# A helical minibinder against an oyster C-type lectin domain-containing protein

We begin with an 84-residue minibinder that lays its fourth helix across a largely hydrophobic surface of its target, a C-type lectin domain-containing protein from Ostreidae.

Starting binder: MLEKLLEDLKKAETFEEKHEASEKAFEYIVKNIKDLEEIEKKFQEVLEILEKSKEIDAQILYVHFVIEAMKLLRKLEEKEKKEQ

Target, possibly one domain of the protein: MIFILFAVSLFQAVTPQSECPHGWTRRDSSCYLFVTHVANDWTESEFFCRLLHSNLAEIETQEEGTFLQSQARIHTHENRDSHGFWIGGTDAVEEGKWIWITSGHSFTYSHWAPGFPDDYHGNEDCLELFKDERFLWNDEKCDHRMSFICELSLVESAGSLVIGK

In silico complex, binder last:
Amino acid sequence: MIFILFAVSLFQAVTPQSECPHGWTRRDSSCYLFVTHVANDWTESEFFCRLLHSNLAEIETQEEGTFLQSQARIHTHENRDSHGFWIGGTDAVEEGKWIWITSGHSFTYSHWAPGFPDDYHGNEDCLELFKDERFLWNDEKCDHRMSFICELSLVESAGSLVIGK
Amino acid sequence: MLEKLLEDLKKAETFEEKHEASEKAFEYIVKNIKDLEEIEKKFQEVLEILEKSKEIDAQILYVHFVIEAMKLLRKLEEKEKKEQ
């Protein structure tokens, strides 16, 4: 029953793309979708992005970080109640050790808001671009519902995720 | 009644209209149908309308309601198992 519904939703052709799907914003070889009209917890947000053949955004460079921060400031006006935007970082696997869930890489670049990560009460294991700190990074409770950012890469067309239309 | 809600969804233009029409259709299905297999089939009718649209708003709502349908079906399956 649920399997049938799930199989239909995930059975889409995967093809290489040379340009971002309609509604996605391009930067370099990546495409980003700012999802602002629905609010999900971190795990639901990651799954949401996977259903769009993408992943929660992962920030590997200052240039990417600055870009997403500036875009978050624009898109937050579409849902002013959101705490920020989920992205794909977590320390739930090993406390205090932040990784990107999709790549598995430890953070090499970070831009934590002042005083963060603080792991408030030892249960803030998920990464957001935090609205109240100008979309700098914050650790937050993973069950918090907010906007989020999906990313797909155009340079990984061989064996990579592609959004079907 | 469901047919009218599906027509309202097909005619919806804004994100809010699409979201409201989809929610109403899901609520009607859960309220008025008891057979889990039939509920899933009716959820798929709603989802197909969203999936066929090329608009980004409809695609966002499609994925959102796929997730909600999975959660609702699991909850309903657990209720049925406990009532055995």
């Amino acid at each position: 029953m649920i399997f049938i519904l799930f199989a239909v939703s995930l059975f889409q052709a995967v093809t290489p793309q040379s340009e971002c799907p309609h509604g996605w914003t391009r930067r370099d070889s990546s495409c980003y979708l700012f999802v602002t009209h629905v609010a999900n917890d971190w795990t639901e947000s990651e799954f949401f992005c996977r259903l769009l053949h993408s992943n929660l955004a992962e920030i590997e460079t200052q240039e990417e970080g600055t870009f997403l921060q500036s875009q978050a400031r624009i898109h937050t006006h579409e849902n002013r109640d959101s705490h920020g935007f989920w992205i794909g970082g977590t320390d739930a696997v090993e406390e205090g050790k932040w990784i990107w869930i999709t790549s598995g890489h430890s953070f090499t670049y970070s831009h934590w808001a002042p005083g963060f990560p603080d792991d408030y009460h030892g249960n803030e294991d998920c990464l957001e671009l935090f609205k109240d700190e100008r979309f700098l990074w914050n650790d937050e409770k993973c069950d918090h519902r907010m906007s989020f950012i999906c990313e797909l890469s155009l340079v990984e067309s061989a064996g990579s995720l592609v959004i079907g239309k | 009644m469901l047919e009218k809600l599906l027509e309202d969804l097909k005619k919806a233009e804004t994100f809010e209209e699409k979201h409201e029409a989809s929610e109403k259709a899901f609520e009607y299905i859960v309220k008025n149908i008891k057979d889990l297999e039939e509920i899933e089939k009716k959820f798929q009718e709603v989802l197909e309308i969203l999936e066929k649209s090329k608009e980004i708003d409809a695609q966002i709502l499609y994925v959102h309601f796929v997730i909600e349908a999975m959660k609702l079906l699991r909850k309903l399956e657990e209720k049925e198992k406990k009532e055995q």

Along helix 4, binder I60, V63, I67 and M70 cover a patch formed by target F47, F48, L51 and L52. Helix 3 and the end of helix 4 meet the target's N-terminal helix, while F15, on helix 2, reaches a target loop.

All the structures and binding outcomes we discuss come from computation, and none is measured. Each trial makes replacements in the best binder so far, which we call the reference.

## Trial 1: F26A+L36I+V66H+L72V

Of these four binder residues, only V66 reaches the target, grazing its L51. The predicted outcome is a large loss of affinity. No reliable pose emerges, so contacts cannot tell us why. Removing the F26 ring may weaken the binder's own fold, and histidine may suit the hydrophobic patch poorly.

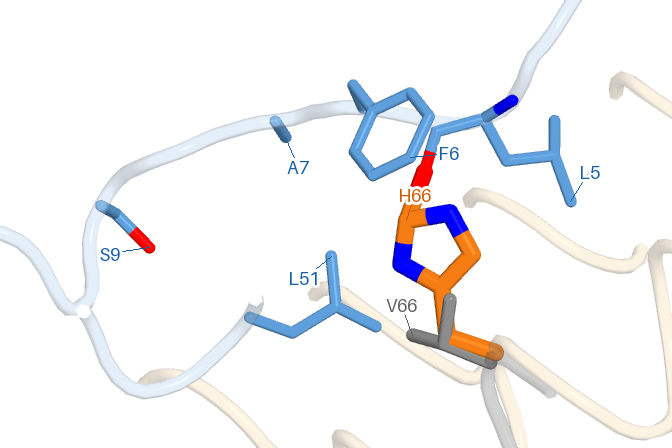
V66H, with the old side chain in gray, the new one in orange, and target L5, F6, A7, S9 and L51 in blue. Throughout, dashed lines are the polar contacts of just the one model drawn; the description keeps to bonds found in a majority of the models.

## Trial 2: L36I+E37D+E51L+H64Y

H64 rests on target V38, E37 and E51 brush target M1 and Q12, and L36 has no steady partner. In silico, these replacements should sharply lower affinity. The binder's placement becomes uncertain. Tyrosine might crowd the target loop, but we cannot single it out.

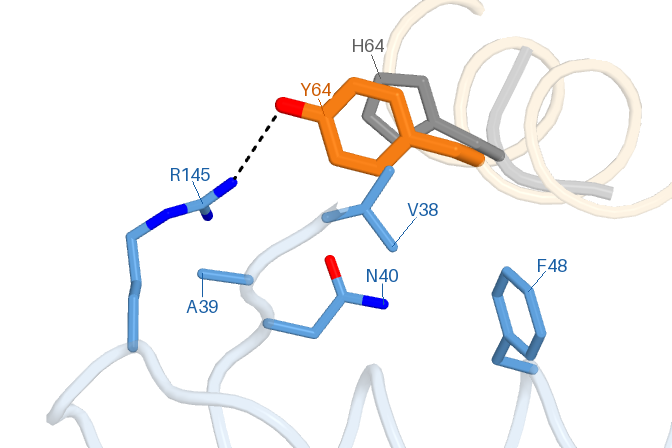
H64Y beside target V38, N40, F48 and R145.

## Trial 3: L72V

L72, on helix 4, makes no lasting target contact. The binder bearing L72V is predicted to engage about as tightly as the reference, which stays in place. Valine makes no lasting contact either, so this replacement alone probably does not explain trial 1.

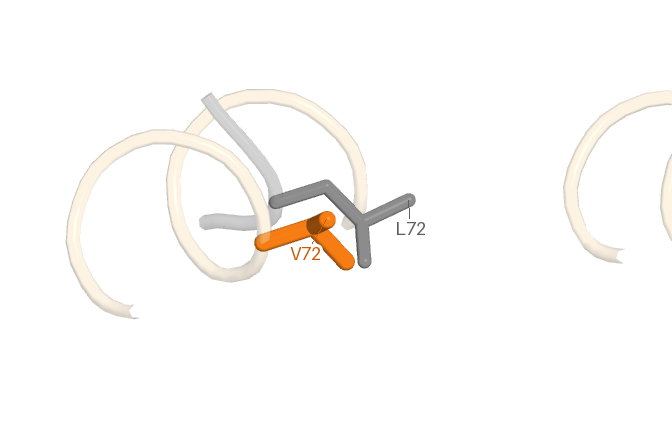
L72V, with no target residue near enough to draw.

## Trial 4: L47H

Binder L47, on helix 3, leans against target L5. Under L47H, predicted affinity goes down. Histidine loses that contact, plausibly because a polar ring is a poor substitute in a leucine pair.

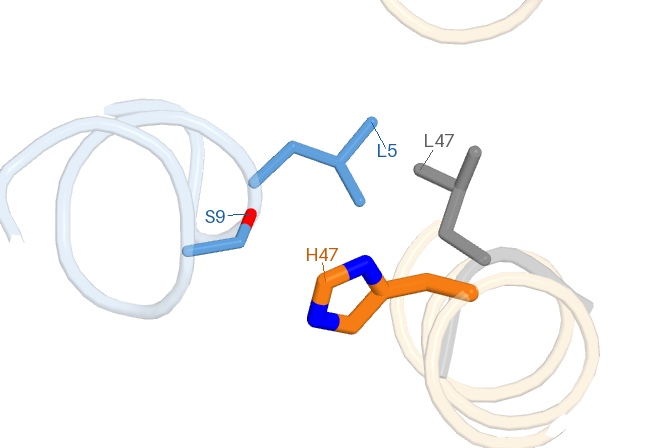
L47H with target L5 and S9.

## Trial 5: F15L+E51D+I60F+A69P

F15 lies against target H37 and I60 against target F48; E51 skims target Q12, and A69 has no steady partner. The prediction is a large loss of affinity, with no dependable pose. Proline inside helix 4 is a natural suspect, since it cannot donate a backbone hydrogen bond.

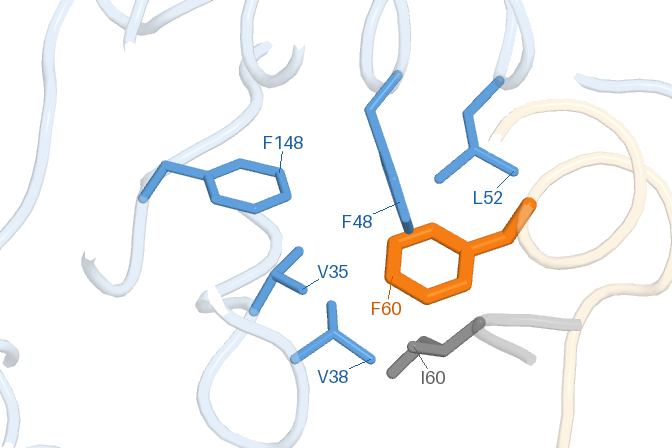
I60F overlaid on the reference pose, with target V35, V38, F48 and L52.

## Trial 6: F15H+E51L+H64K+A69L

F15 and H64 hold the target loop at H37 and V38, while E51 and A69 make little or no contact. In silico, this set should greatly lower affinity. No clear pose results, perhaps because both loop contacts change together.

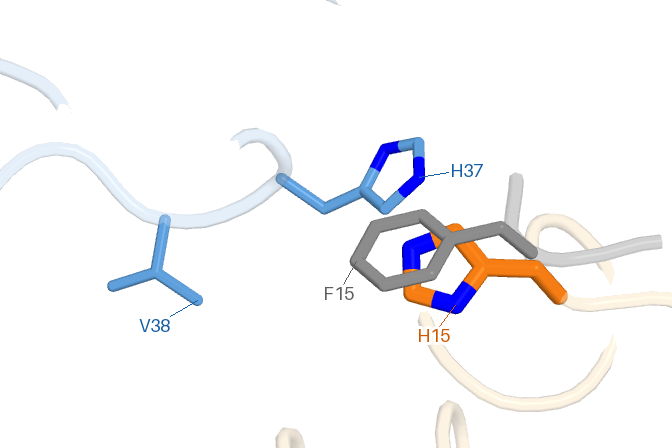
F15H with target H37 and V38.

## Trial 7: L47N

We return to the leucine that touches target L5. The binder bearing L47N is expected to engage less tightly than the reference. Asparagine, like histidine, loses the contact, suggesting that this pose prefers a nonpolar side chain here.

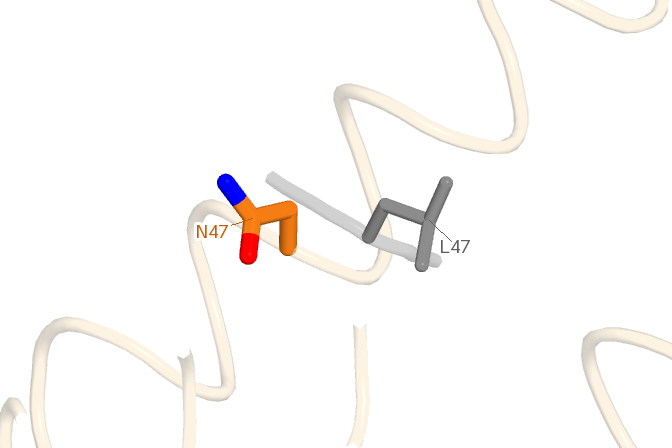
L47N, with the old binder overlaid on the new pose and no target residue near enough to draw.

## Trial 8: F15T+L47V+E51I+A69S

F15 and L47 meet target H37 and L5, E51 grazes target Q12, and A69 lacks a steady contact. Under these replacements, computed affinity falls steeply. The pose is unresolved. Threonine, valine and isoleucine all branch near the backbone, which may destabilize their helices.

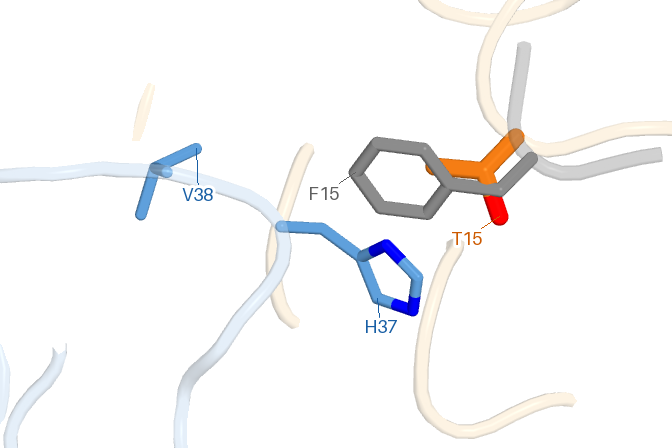
F15T with target H37 and V38.

## Trial 9: L36Y+E37D+E40Y+I67L

I67 spans target F47 and F48, and E40 lies along target M1 and L5. E37 brushes that same M1, and L36 has no steady partner. The predicted outcome is a loss of affinity.

Now L67 keeps only target F47, Y40 keeps only target L5, D37 loses touch, and Y36 just reaches target I2. Thinner packing at F48 and M1 may explain the loss.

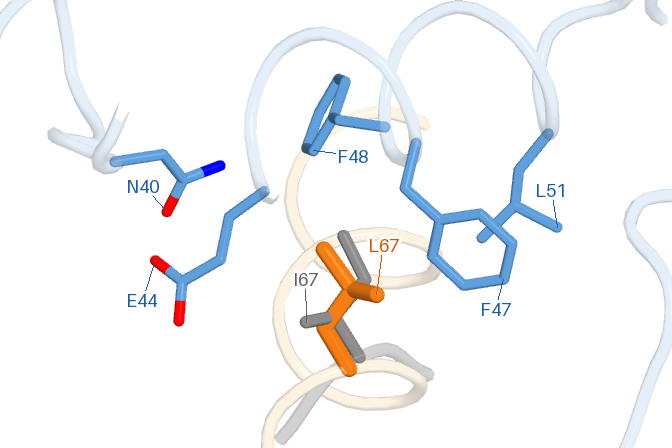
I67L with target E44, F47, F48 and L51.

## Trial 10: K75E

K75, on helix 4, has no lasting target contact. In silico, K75E should leave affinity about the same, and it is not carried forward. Glutamate finds no partner either, which probably explains why reversing the charge is tolerated.

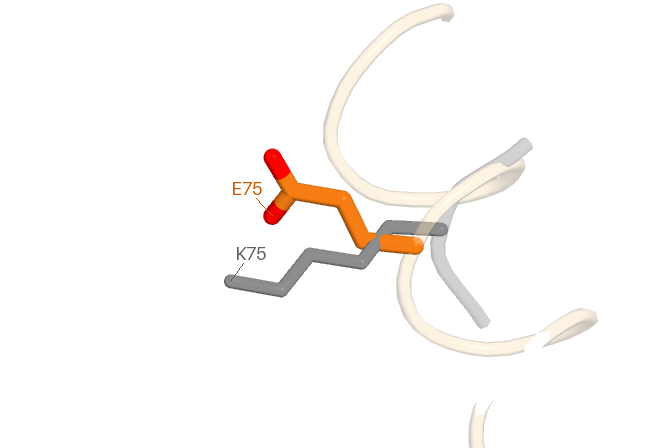
K75E, with no target residue close enough to show.

## Trial 11: F15I+E40Q+A69K+K71R

K71 forms a salt bridge with target E44, close to the positive target R145. F15 touches target H37, E40 touches target M1 and L5, and A69 has no steady partner. This variant is predicted to engage far less tightly than the reference. Without a trustworthy pose, we can only speculate that arginine fits poorly beside R145 or that losing the F15 ring is costly.

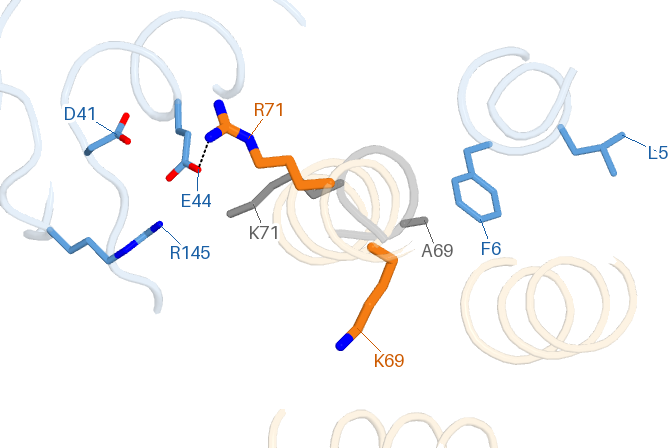
A69K+K71R with target L5, F6, E44 and R145.

## Trial 12: I67F+K71Y+L73W+E77V

I67 sits on target F47 and F48, K71 pairs with target E44, and L73 and E77 contact target I2. Under this set, modelled affinity drops sharply. No convincing pose remains. Tyrosine cannot keep the salt bridge, and three new aromatic side chains may overcrowd helix 4's binding face.

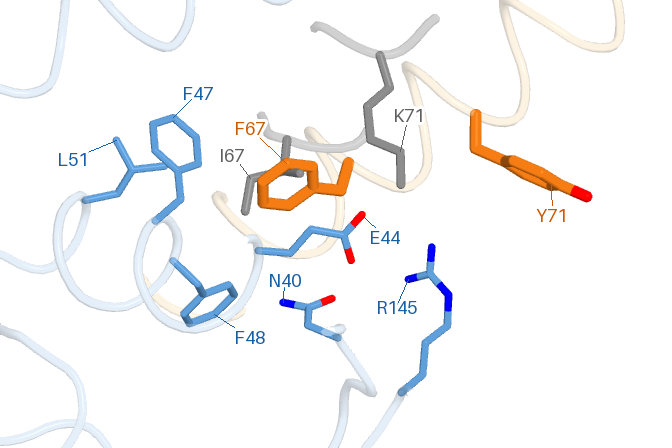
I67F+K71Y with target E44, F47, F48 and R145.

## Trial 13: M70E

M70 nestles against target F6 and F47. For M70E, the predicted outcome is a loss of affinity. Glutamate touches target F3 instead of those two rings. The likely lesson is that this aromatic site favors a hydrophobic chain over a charge that needs water.

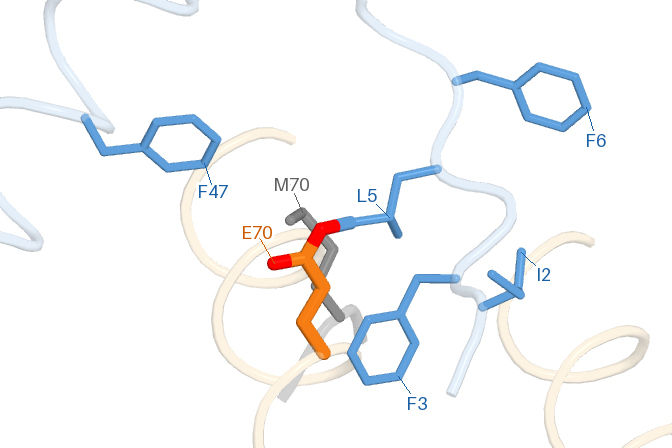
M70E with target F3, F6 and F47.

## Trial 14: F15M+E37R+I56L+I60F

I56 rests on target G23 and L33, I60 on target F48, and F15 on target H37; E37 skims target M1. In silico, the combination should lower affinity greatly. The pose is again uncertain. I60F also appears in trial 5 and may be too bulky, but neither trial isolates it.

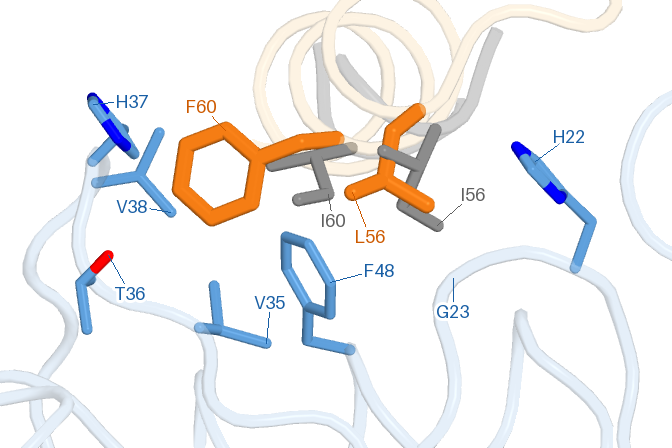
I56L+I60F overlaid on the reference pose, with target G23, V35, H37 and F48.

## Trial 15: F15W+K54D+I56V+V66Y

F15 meets target H37, I56 meets target G23 and L33, and V66 grazes target L51. K54, in a loop, has no steady partner. The binder bearing these replacements is predicted to engage more tightly, and it becomes the reference.

W15 covers target H37 and V38, and Y66 presses on target A7 and L51. V56 keeps both partners, and D54 brushes target H22. The larger rings plausibly bury more surface, although the gain belongs to all four replacements together.

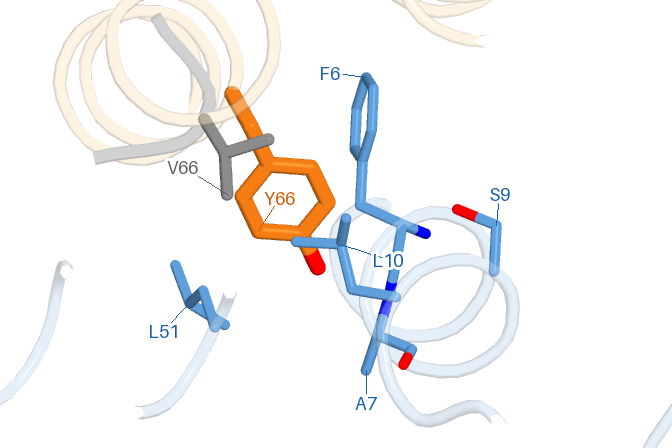
V66Y with target F6, A7, S9 and L51.

## Trial 16: E40W+L47I+Y66V+R74Y

In the new reference, Y66 contacts target A7 and L51, E40 only skims target F3 and F6, and L47 and R74 have no steady partners. Under this set, predicted affinity goes down.

W40 now meets target A7, V66 meets target V8 and L51, and Y74 meets target I2, while I47 stays unengaged. These contacts do not readily explain the loss, though giving up the Y66 ring may contribute.

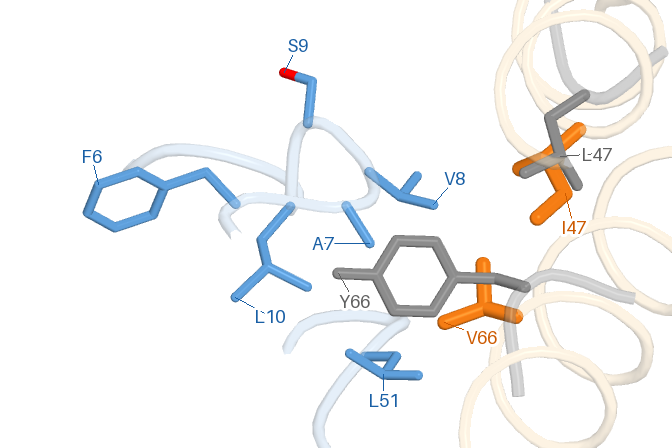
L47I+Y66V with target F6, A7, V8 and L51.

## Trial 17: V63A

V63 sits centrally, against target F48, L51 and L52. The predicted outcome for V63A is a large gain of affinity, and this binder becomes the reference.

Alanine keeps all three partners, and binder Y66 gains a contact with target F47. The smaller side chain probably lets helix 4 settle more snugly, and alanine's preference for helices may help too.

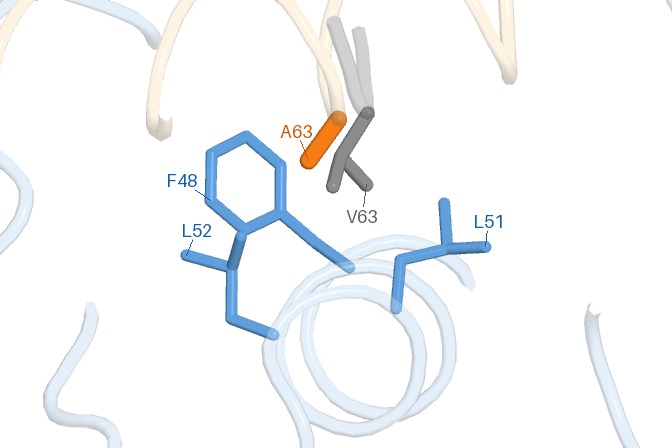
V63A with target F48, L51 and L52.

## Trial 18: E51K+Q59M+I60P+L73E

I60 now rests on target L33 and F48, and L73 on target I2 and F6; E51 and Q59 graze target Q12 and L52. In silico, these replacements should sharply lower affinity. No reliable pose emerges. Proline may distort helix 4, and glutamate at 73 would bring a charge to hydrophobic partners.

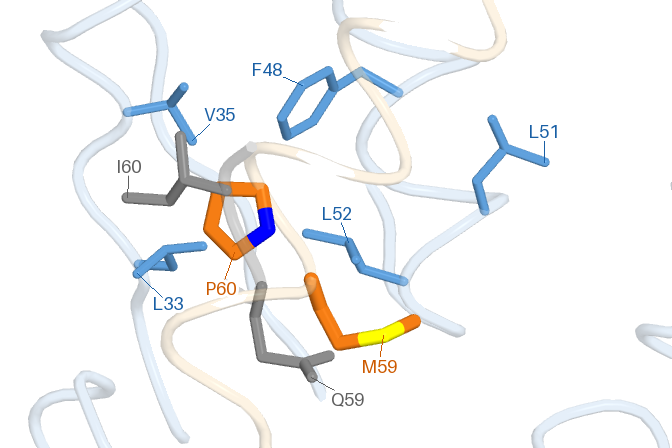
Q59M+I60P with target L33, F48, L51 and L52.

## What this target wants from a binder

The best design comes from trial 17 and carries F15W+K54D+I56V+V63A+V66Y. It is predicted to bind far more tightly than the start, with a confidently modelled interface.

Final binder: MLEKLLEDLKKAETWEEKHEASEKAFEYIVKNIKDLEEIEKKFQEVLEILEKSDEVDAQILYAHFYIEAMKLLRKLEEKEKKEQ

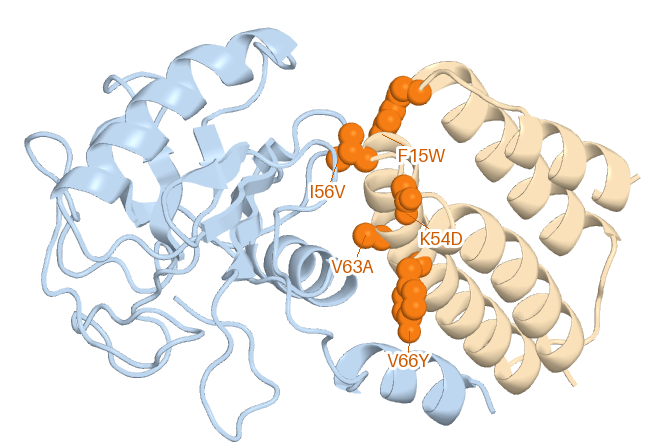
The final complex, with the target in pale blue, the binder in pale orange, and side chains that differ from the start as orange spheres.

The predictions favor an intact helix 4 with a hydrophobic face of well-matched sizes. The clearest preference is for small alanine over valine at binder position 63, facing target F48, L51 and L52. Around it, binder I60, I67 and M70 cover the target's F47 and F48, V56 meets target G23 and L33, and L73 meets target I2 and F6.

Large aromatics at binder positions 15 and 66 are favored, though only as part of a group of replacements. W15 joins H64 on the target loop, while Y66 touches target F6, F47 and L51 and hydrogen-bonds to the F6 backbone. Binder K71 keeps its salt bridge with target E44, and binder E40 hydrogen-bonds to the backbone of target I2.

The predictions disfavor a negative charge at binder position 70 and, in the starting pose, polar residues at 47. With less certainty, because these come only in combinations, they also argue against proline in helix 4 and bulky rings at 60 or 67.